Biochemist: What is the target, and where does the binder sit on it?

Structural biologist: It is a GreA/GreB family elongation factor from Pelagicoccus. A 68-residue minibinder meets a patch of its helices and loops.

Biochemist: The target sequence is: MKQNPSIYLSKSDHEALSLLLRAIKHPQGTALKLKEEISRAIVLGDSQVPTDSVGLNSSVHLEDLDLNEVETYELTMPSRANPDFNRVSILAPLGVALLGVRAGEDFMWRTPGGLRRLRVVSVTRESKSSKVHGPYSLTQ

The starting binder is: DNYPVSYPSENVVKLTDKKGIVAYVAERVRPGSREFNDFQLVAPGVPEQFGSVDSLADLEDLIRVLRQ

Predicted starting complex, target first:
């Protein structure tokens, strides 16, 4: 097996992806890759996962290092995927490759046109619903 | 259930998400059989099938999960 470091994954993401993968019964291709990645992931509490790590519903600025182009994507469950809004399915090859990547990291992505080098430039994780800083927080 | 269902042929059932984002294809074991082979799971933007399920009940469970 190639040497890849284990990714950090939030407890919420791990639970959602595990449920999806159990429902697939016989995963193959990208689903099998996803199953392998989450089985070796280091699961952290939702507030403990590094903020620069790509998770479900993260917004990601992604640079194609061969084309010097930057696009913004959102990593989503398959039901929310929509190329018109740059929402990439977790089951798409790019989606599986993005999960757990840290800002500043490079990774390889296989496309029909060949292997591409990509860089996660920045990550904005989905906000938690418990408490949100506003522009006018009175006690802060 | 809001998935459109179509029958590309007598022995094949296709269920598609309303937006066509995820599709499920199953083929009967033989003509006229109520029993189906493994349901092949395909989706737009996923160039190869990403798995299979064994029954309509399994497919309904998967659809339920995907809707969350």
């Amino acid at each position: 097996m190639k040497q890849n470091p284990s990714i950090y994954l939030s407890k919420s993401d791990h639970e959602a992806l595990s449920l999806l993968l159990r429902a697939i019964k016989h995963p193959q291709g990208t689903a099998l890759k996803l199953k392998e990645e989450i089985s070796r992931a280091i699961v952290l509490g939702d507030s403990q996962v590094p903020t620069d790590s790509v998770g479900l519903n993260s917004s990601v600025h992604l640079e194609d290092l061969d084309l010097n182009e930057v696009e913004t994507y959102e990593l989503t469950m398959p039901s929310r995927a929509n190329p018109d809004f740059n929402r990439v399915s977790i089951l798409a090859p790019l989606g599986v490759a993005l999960l757990g990547v840290r800002a500043g990291e490079d990774f390889m992505w296989r496309t029909p046109g060949g292997l591409r080098r990509l860089r996660v430039v920045s990550v904005t994780r989905e906000s938690k619903s418990s408490k949100v800083h506003g522009p006018y927080s009175l006690t802060q | 259930d809001n998935y459109p269902v179509s029958y590309p042929s007598e022995n094949v059932v296709k269920l598609t998400d309303k937006k066509g984002i995820v599709a499920y294809v199953a083929e009967r074991v033989r003509p006229g059989s109520r029993e189906f082979n493994d349901f092949q799971l395909v989706a737009p933007g996923v160039p190869e099938q990403f798995g299979s399920v064994d029954s309509l009940a399994d497919l309904e469970d998967l659809i339920r999960v995907l809707r969350q």

What holds them together?

Structural biologist: Every structure and outcome here is computed rather than measured, so treat each as a plausible guess. In the binder's fourth strand, Phe50 and Ser52 make backbone hydrogen bonds with target Gln28 and His26. The binder's helix lies against target Leu19, Leu20, Ala23, Lys25 and Pro78. Each step mutates the running best binder, and only improvements carry forward.

Biochemist: Binder Ile21 grazes target Pro78 and Ser79, while Asp54 rests on target His26 and hydrogen-bonds to it. How does binding shift with valine in place of Ile21 and leucine in place of Asp54?

Structural biologist: It is predicted to shift downward, with no reliable placement of the binder. Leucine's side chain cannot hydrogen-bond, which may contribute.

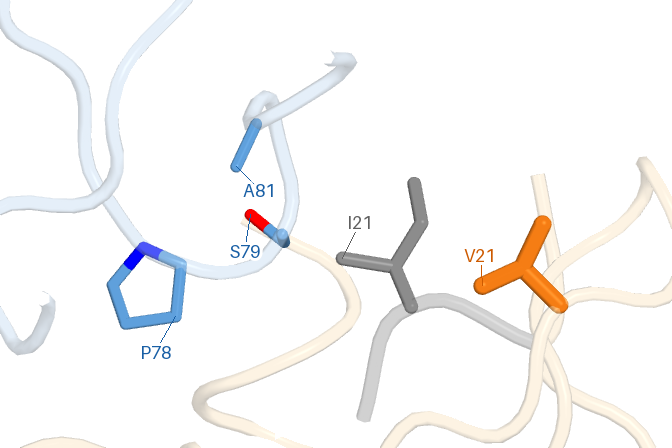
Valine in place of Ile21, overlaid on the earlier pose, with the old side chain gray, the new one orange, and target Pro78, Ser79 and Ala81 blue. Only one of the repeated predictions is pictured each time, with dashes for its possible hydrogen bonds; the description keeps to bonds found in a majority of the models.

Biochemist: Is tryptophan in place of Gly45, with tyrosine in place of Val46, favourable or unfavourable? The loop glycine skims target Ala92 and Pro93, and the valine sits against target Leu91.

Structural biologist: Unfavourable, by prediction. The new contacts are uncertain, but two aromatic rings may crowd this corner.

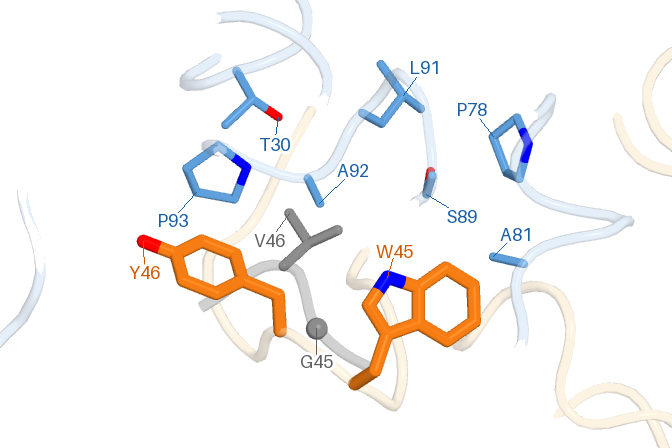
Tryptophan in place of Gly45 and tyrosine in place of Val46, near target Leu91, Ala92 and Pro93.

Biochemist: Ser52 pairs with target His26, and Leu62, in the binder's helix, meets target Ala23. True or false: with isoleucine in place of Ser52 and valine in place of Leu62, binding falls below the running best.

Structural biologist: True, it is expected to bind less well, and no clear pose emerges. Isoleucine might crowd the backbone pairing, and valine suits helices less than leucine does.

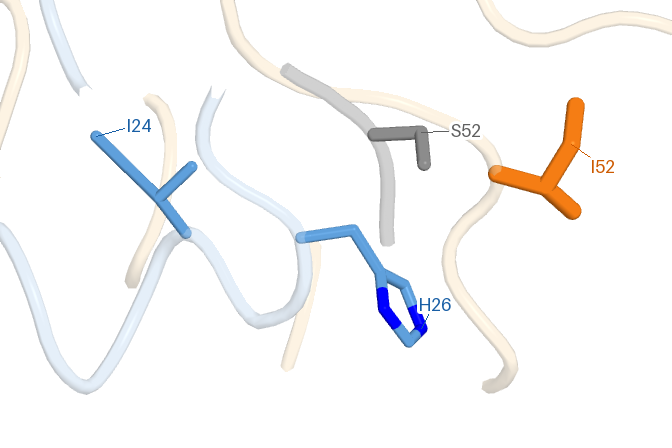
Isoleucine in place of Ser52, overlaid on the earlier pose beside target Ile24 and His26.

Biochemist: Binder Asp58 leans on target Lys25, while Leu66 contacts target Leu20 and Pro78 and bonds through its backbone to target Ser79. What happens with tyrosine in place of Asp58 and threonine in place of Leu66?

Structural biologist: Predicted binding drops, and the arrangement is unresolved. Losing a negative charge beside lysine, or some hydrophobic bulk, could explain it.

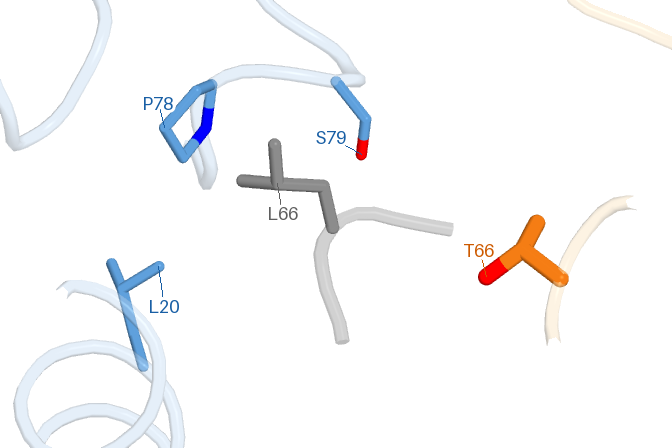
Threonine in place of Leu66, overlaid on the earlier pose by target Leu20, Pro78 and Ser79.

Biochemist: Binder Gly51 brushes target Ile24 and His26 through Gln28, and Val65 nestles against target Leu19 and Leu20. Is histidine in place of Gly51, with leucine in place of Val65, favourable?

Structural biologist: It is computed to be unfavourable. There is no trustworthy pose, though either larger side chain may lack room.

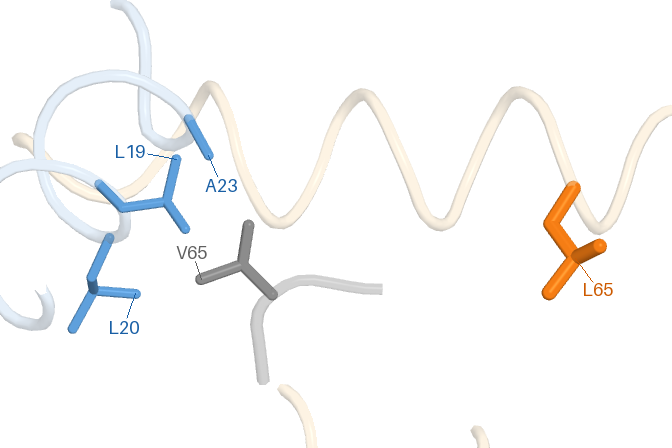
Leucine in place of Val65, overlaid on the earlier pose near target Leu19, Leu20 and Ala23.

Biochemist: Take serine in place of Asp1 and glutamate in place of Asp61, where neither aspartate steadily contacts the target. True or false: binding weakens.

Structural biologist: False; it is predicted to bind better, and both mutations enter the running best. Neither new residue holds a target contact, so contacts don't explain the gain. Glutamate may suit the binder's helix better.

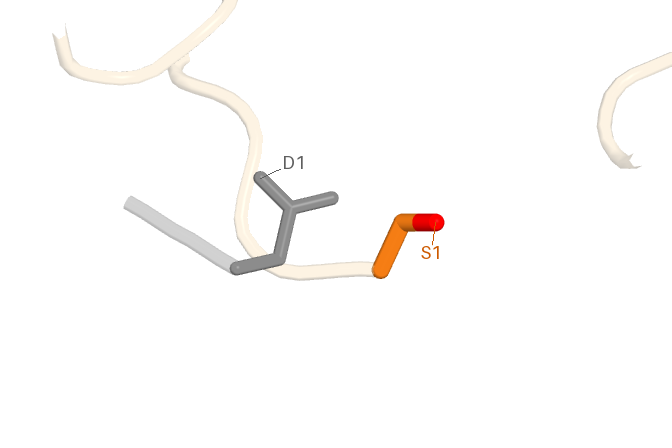
Serine in place of Asp1, with the old binder overlaid on the new pose and no target residue close enough to draw.

Biochemist: How does binding move with glutamate in place of Asp58 and isoleucine in place of Gln68? The aspartate lies against target Lys25, and the terminal glutamine just reaches target Leu19 and Ser79.

Structural biologist: Sharply downward in the prediction, leaving the pose uncertain. Glutamate keeps the charge, so its extra length or the greasy terminus may be responsible.

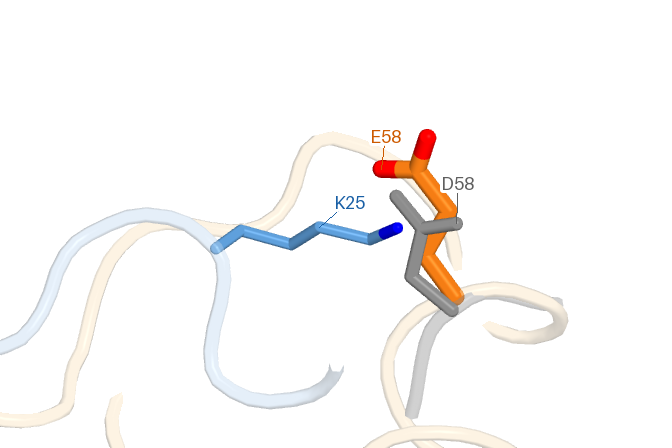
Glutamate in place of Asp58, overlaid on the earlier pose beside target Lys25.

Biochemist: Binder Val46 and Pro47 rest on target Leu91 and Pro93, respectively. Favourable or unfavourable: glutamate in place of Val46 and phenylalanine in place of Pro47?

Structural biologist: Strongly unfavourable, as modelled, with no dependable contacts to read. A charge beside leucine could be costly, as could losing proline's rigidity.

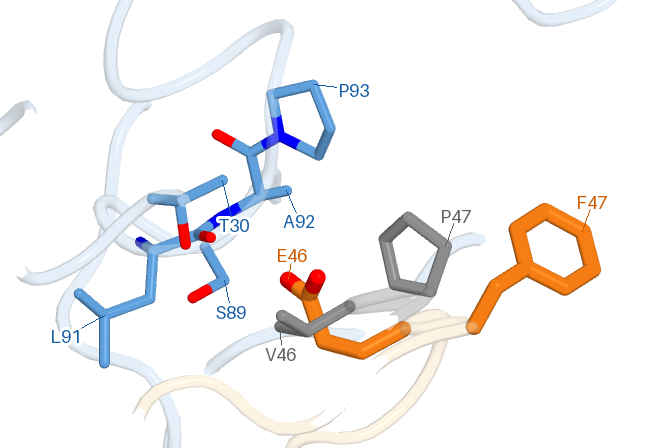
Glutamate in place of Val46 and phenylalanine in place of Pro47, near target Leu91 and Pro93.

Biochemist: Binder Ile21 now sits against target Pro78 and Ser79, and Val65 against target Leu19 and Leu20. True or false: valine in place of Ile21, with phenylalanine in place of Val65, weakens binding.

Structural biologist: True, predicted binding is far weaker, and the binder has no clear placement. Both larger replacements for Val65 accompany losses, hinting at limited space, though neither comes alone.

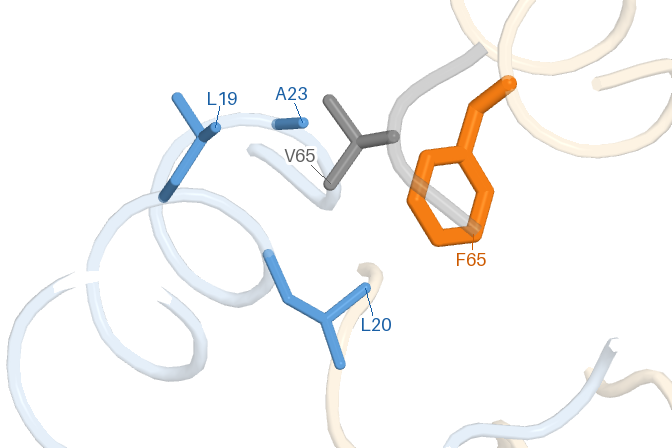
Phenylalanine in place of Val65, overlaid on the earlier pose by target Leu19, Leu20 and Ala23.

Biochemist: Binder Gln49 skims target Gln28, and Phe50, besides its backbone bond, fits against target Ile24, Ala31 and Leu91. Does binding shift with methionine in place of Gln49 and alanine in place of Phe50?

Structural biologist: It is predicted to fall steeply. The pose is unreliable, but removing the ring probably leaves that hydrophobic patch unfilled.

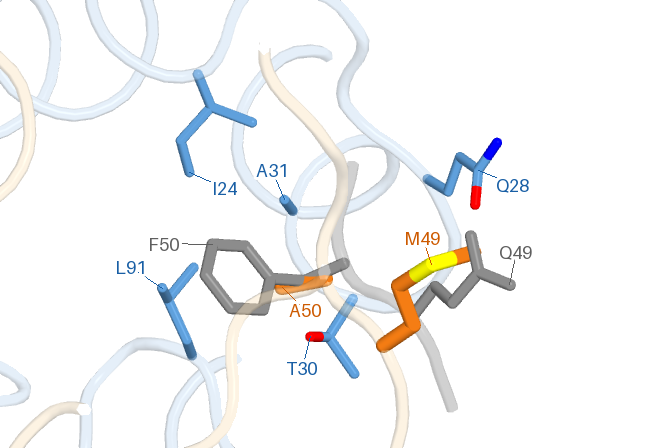
Alanine in place of Phe50 and methionine in place of Gln49, with target Ile24, Gln28, Ala31 and Leu91.

Biochemist: On the present running best, is isoleucine in place of Ser52, with valine in place of Leu62, favourable? The old residues still meet target His26 and Ala23.

Structural biologist: It is predicted to be very unfavourable, again without a settled pose. Crowding at the strand or a less stable helix remains plausible.

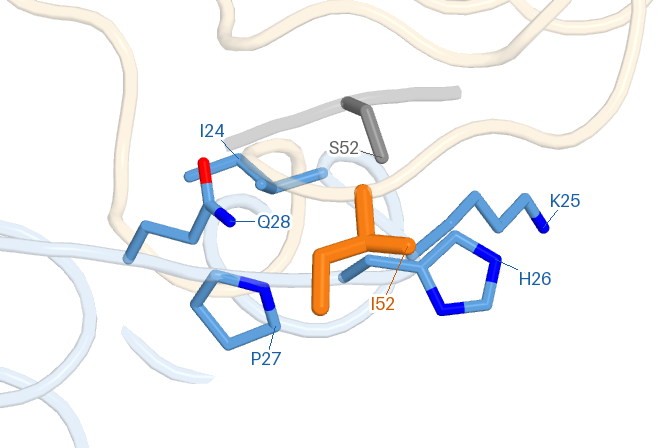
Isoleucine in place of Ser52, overlaid on the earlier pose along target Ile24 through Gln28.

Biochemist: Now take valine in place of Leu62 and alanine in place of Arg67. The leucine touches target Ala23; the arginine has no steady target partner. True or false: binding suffers.

Structural biologist: True, modelled binding is weaker. Val62 still touches target Ala23, Ala67 makes no lasting contact, and binder Gln49 gains a hydrogen bond to target Gln28, so contacts don't explain the loss. The surviving pose suggests that isoleucine contributes to the previous step's larger drop.

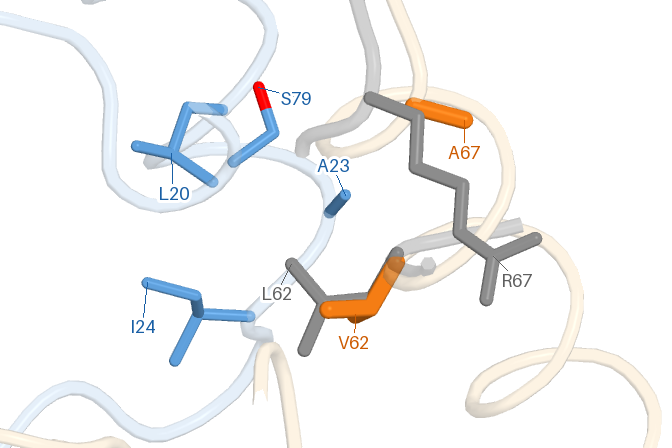
Valine in place of Leu62 and alanine in place of Arg67, with target Leu20, Ala23, Ile24 and Ser79.

Biochemist: Binder Ser52 bonds to target His26, and Val53 lies on target Ile24 and Lys25. Which way does binding go with tryptophan in place of each?

Structural biologist: Far downward, by prediction, with no credible pose. Adjacent bulky rings may keep the two backbones apart.

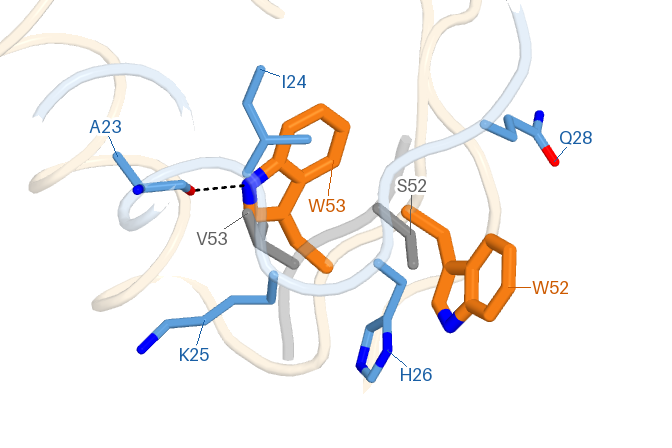
Tryptophan in place of both Ser52 and Val53, near target Ile24, Lys25 and His26.

Biochemist: Is asparagine in place of Gln49, with glutamine in place of Gly51, favourable or unfavourable? Both old residues graze target Gln28, and the glycine also target Ile24, His26 and Pro27.

Structural biologist: Markedly unfavourable in the prediction, with the contacts unresolved. Like the earlier histidine, glutamine may not fit where glycine does, though neither mutation is isolated.

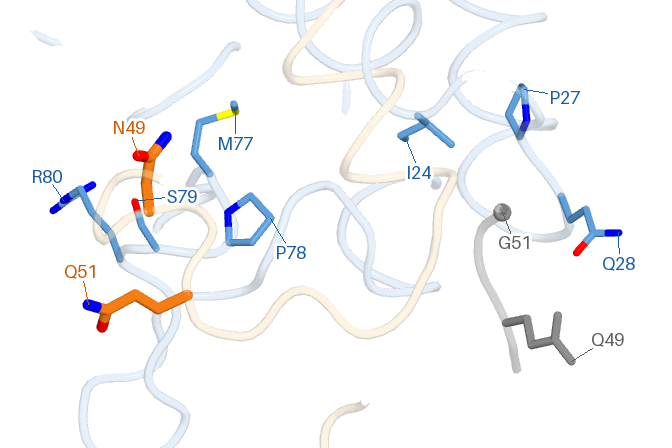
Glutamine in place of Gly51 and asparagine in place of Gln49, overlaid on the earlier pose near target Ile24, Pro27 and Gln28.

Biochemist: Leu41, in the binder's third strand, contacts target Ile24, and Ser52 pairs with target His26. True or false: phenylalanine in place of Leu41, with threonine in place of Ser52, lowers binding.

Structural biologist: True, it is expected to bind much less well, and its placement is doubtful. Every larger replacement for Ser52 accompanies a loss, suggesting tight space, but phenylalanine could also interfere.

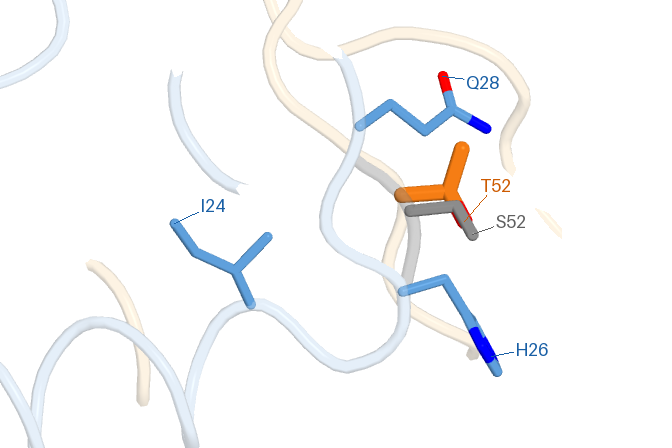
Threonine in place of Ser52, beside target Ile24, His26 and Gln28.

Biochemist: Ala23 and Asp38, in the binder's second and third strands, have no steady target contacts. How does binding shift, if at all, with lysine in place of Ala23 and leucine in place of Asp38?

Structural biologist: It is predicted to shift far upward, and both join the running best. Lys23 only brushes target Pro83, and Leu38 target Ile24, but the pose moves. Binder Lys19 gains a salt bridge with target Asp84, and binder Gln40 hydrogen-bonds to target Thr30 and the backbone of target Leu91. Binder Ile21, Leu41 and Val46 lose their packing against target Ser79, Ile24 and Leu91, respectively. The new polar contacts probably outweigh those losses, though neither mutation can be credited alone.

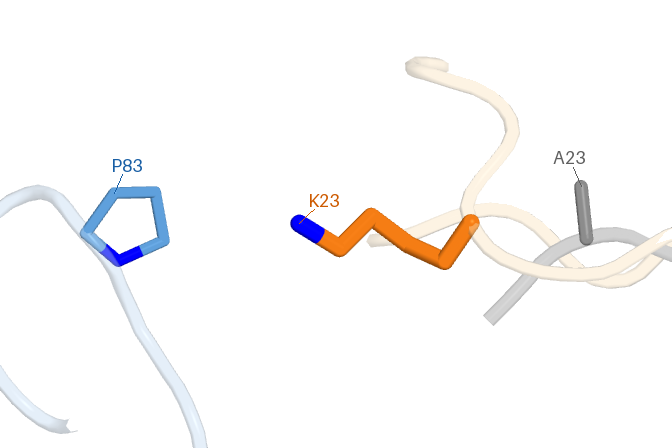
Lysine in place of binder Ala23, near target Pro83, with the old binder overlaid on the new pose.

Biochemist: Is arginine in place of Glu27, in the second strand, with proline in place of Arg34, in a loop, favourable? Neither old residue keeps a target contact.

Structural biologist: It looks neutral in the prediction, so the running best stays. The replacements don't engage the target either, which probably explains it.

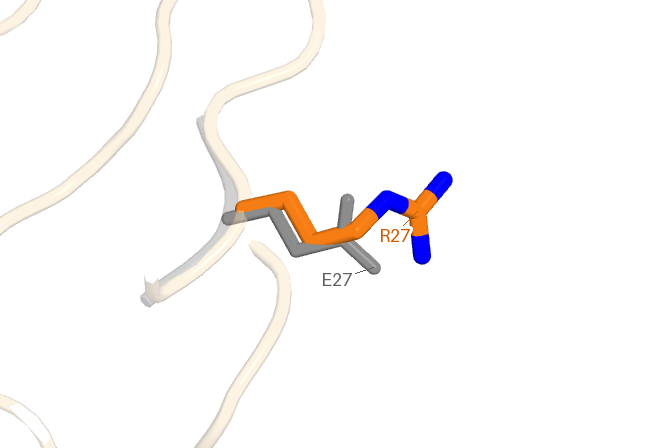
Arginine in place of Glu27, with no target residue close enough to draw.

Biochemist: Binder Gln40 bonds to target Thr30 and Leu91, and Asp54 both bonds to and rests on target His26. True or false: glycine in place of Gln40, with asparagine in place of Asp54, weakens binding.

Structural biologist: True, computed binding is far weaker. Gly40 loses the glutamine's hydrogen bonds, while Asn54 keeps its bond to target His26 but loses the packing. The missing glutamine plausibly matters, but this pair cannot separate the effects.

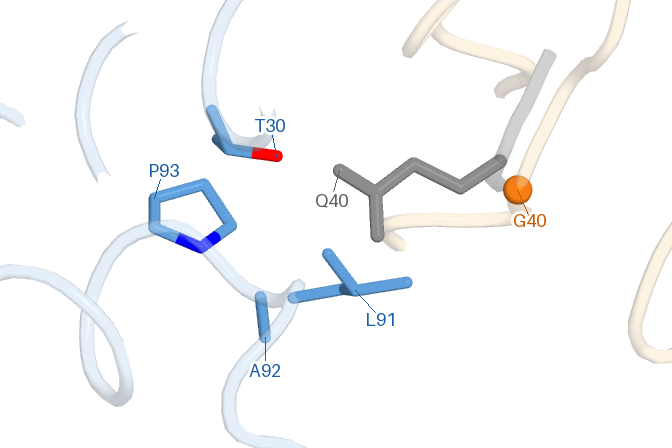
Glycine in place of Gln40, near target Thr30, Leu91, Ala92 and Pro93.

Biochemist: Does binding shift with alanine in place of Arg30, in a loop, and tryptophan in place of Phe36, in the third strand? Neither old residue steadily touches the target.

Structural biologist: Predicted binding stays about level, so neither is kept. The new side chains also lack steady contacts, presumably lying outside the interface.

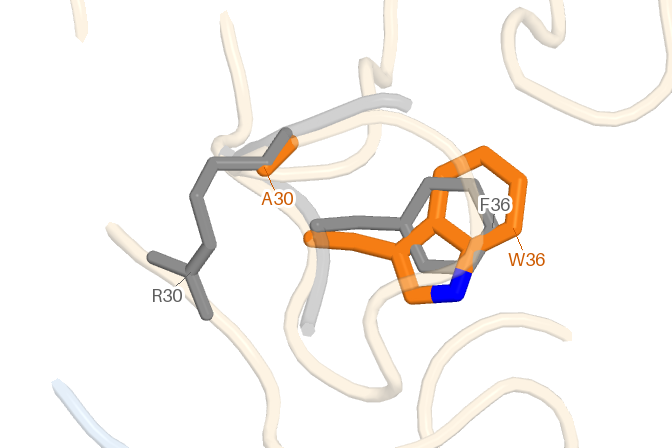
Alanine in place of Arg30 and tryptophan in place of Phe36, with no target residue near enough to show.

Biochemist: Which design is best overall?

Structural biologist: The one with serine in place of Asp1, lysine in place of Ala23, leucine in place of Asp38 and glutamate in place of Asp61. It is predicted to bind far better than the start, with a confidently modelled interface.

Its sequence is: SNYPVSYPSENVVKLTDKKGIVKYVAERVRPGSREFNLFQLVAPGVPEQFGSVDSLADLEELIRVLRQ

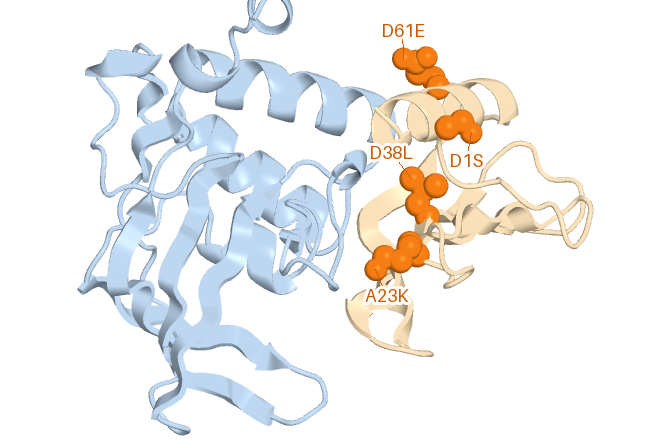
The whole final complex, with the target pale blue, the binder pale orange, and side chains that differ from the start as orange spheres.

Biochemist: So what does this target want from a binder?

Structural biologist: The predictions favour a strand whose backbone pairs with target His26 and Gln28. Along it, they favour an aromatic Phe50 against target Ile24, Ala31 and Leu91, small residues at Gly51 and Ser52, and a compact hydrophobic Val53. On either side, polar Gln49 and Asp54 bond to target Gln28 and His26.

On the binder's helix, they favour a short, acidic Asp58 beside target Lys25, and aliphatic Leu62, Val65 and Leu66 over target Ala23, Leu20 and Pro78, with nearby backbone bonds to target Ser79. The best pose also uses the amide of Gln40 at target Thr30 and Leu91, hydrophobic Val42 on target Pro93, and positive Lys19 opposite target Asp84.

Because the mutations come in pairs, each preference is an inference. The predictions argue against adding bulk to the pairing strand or at Val65, and against stripping the side chains from Phe50 or Gln40. They favour preserving that core and varying positions outside it, where both gains arise.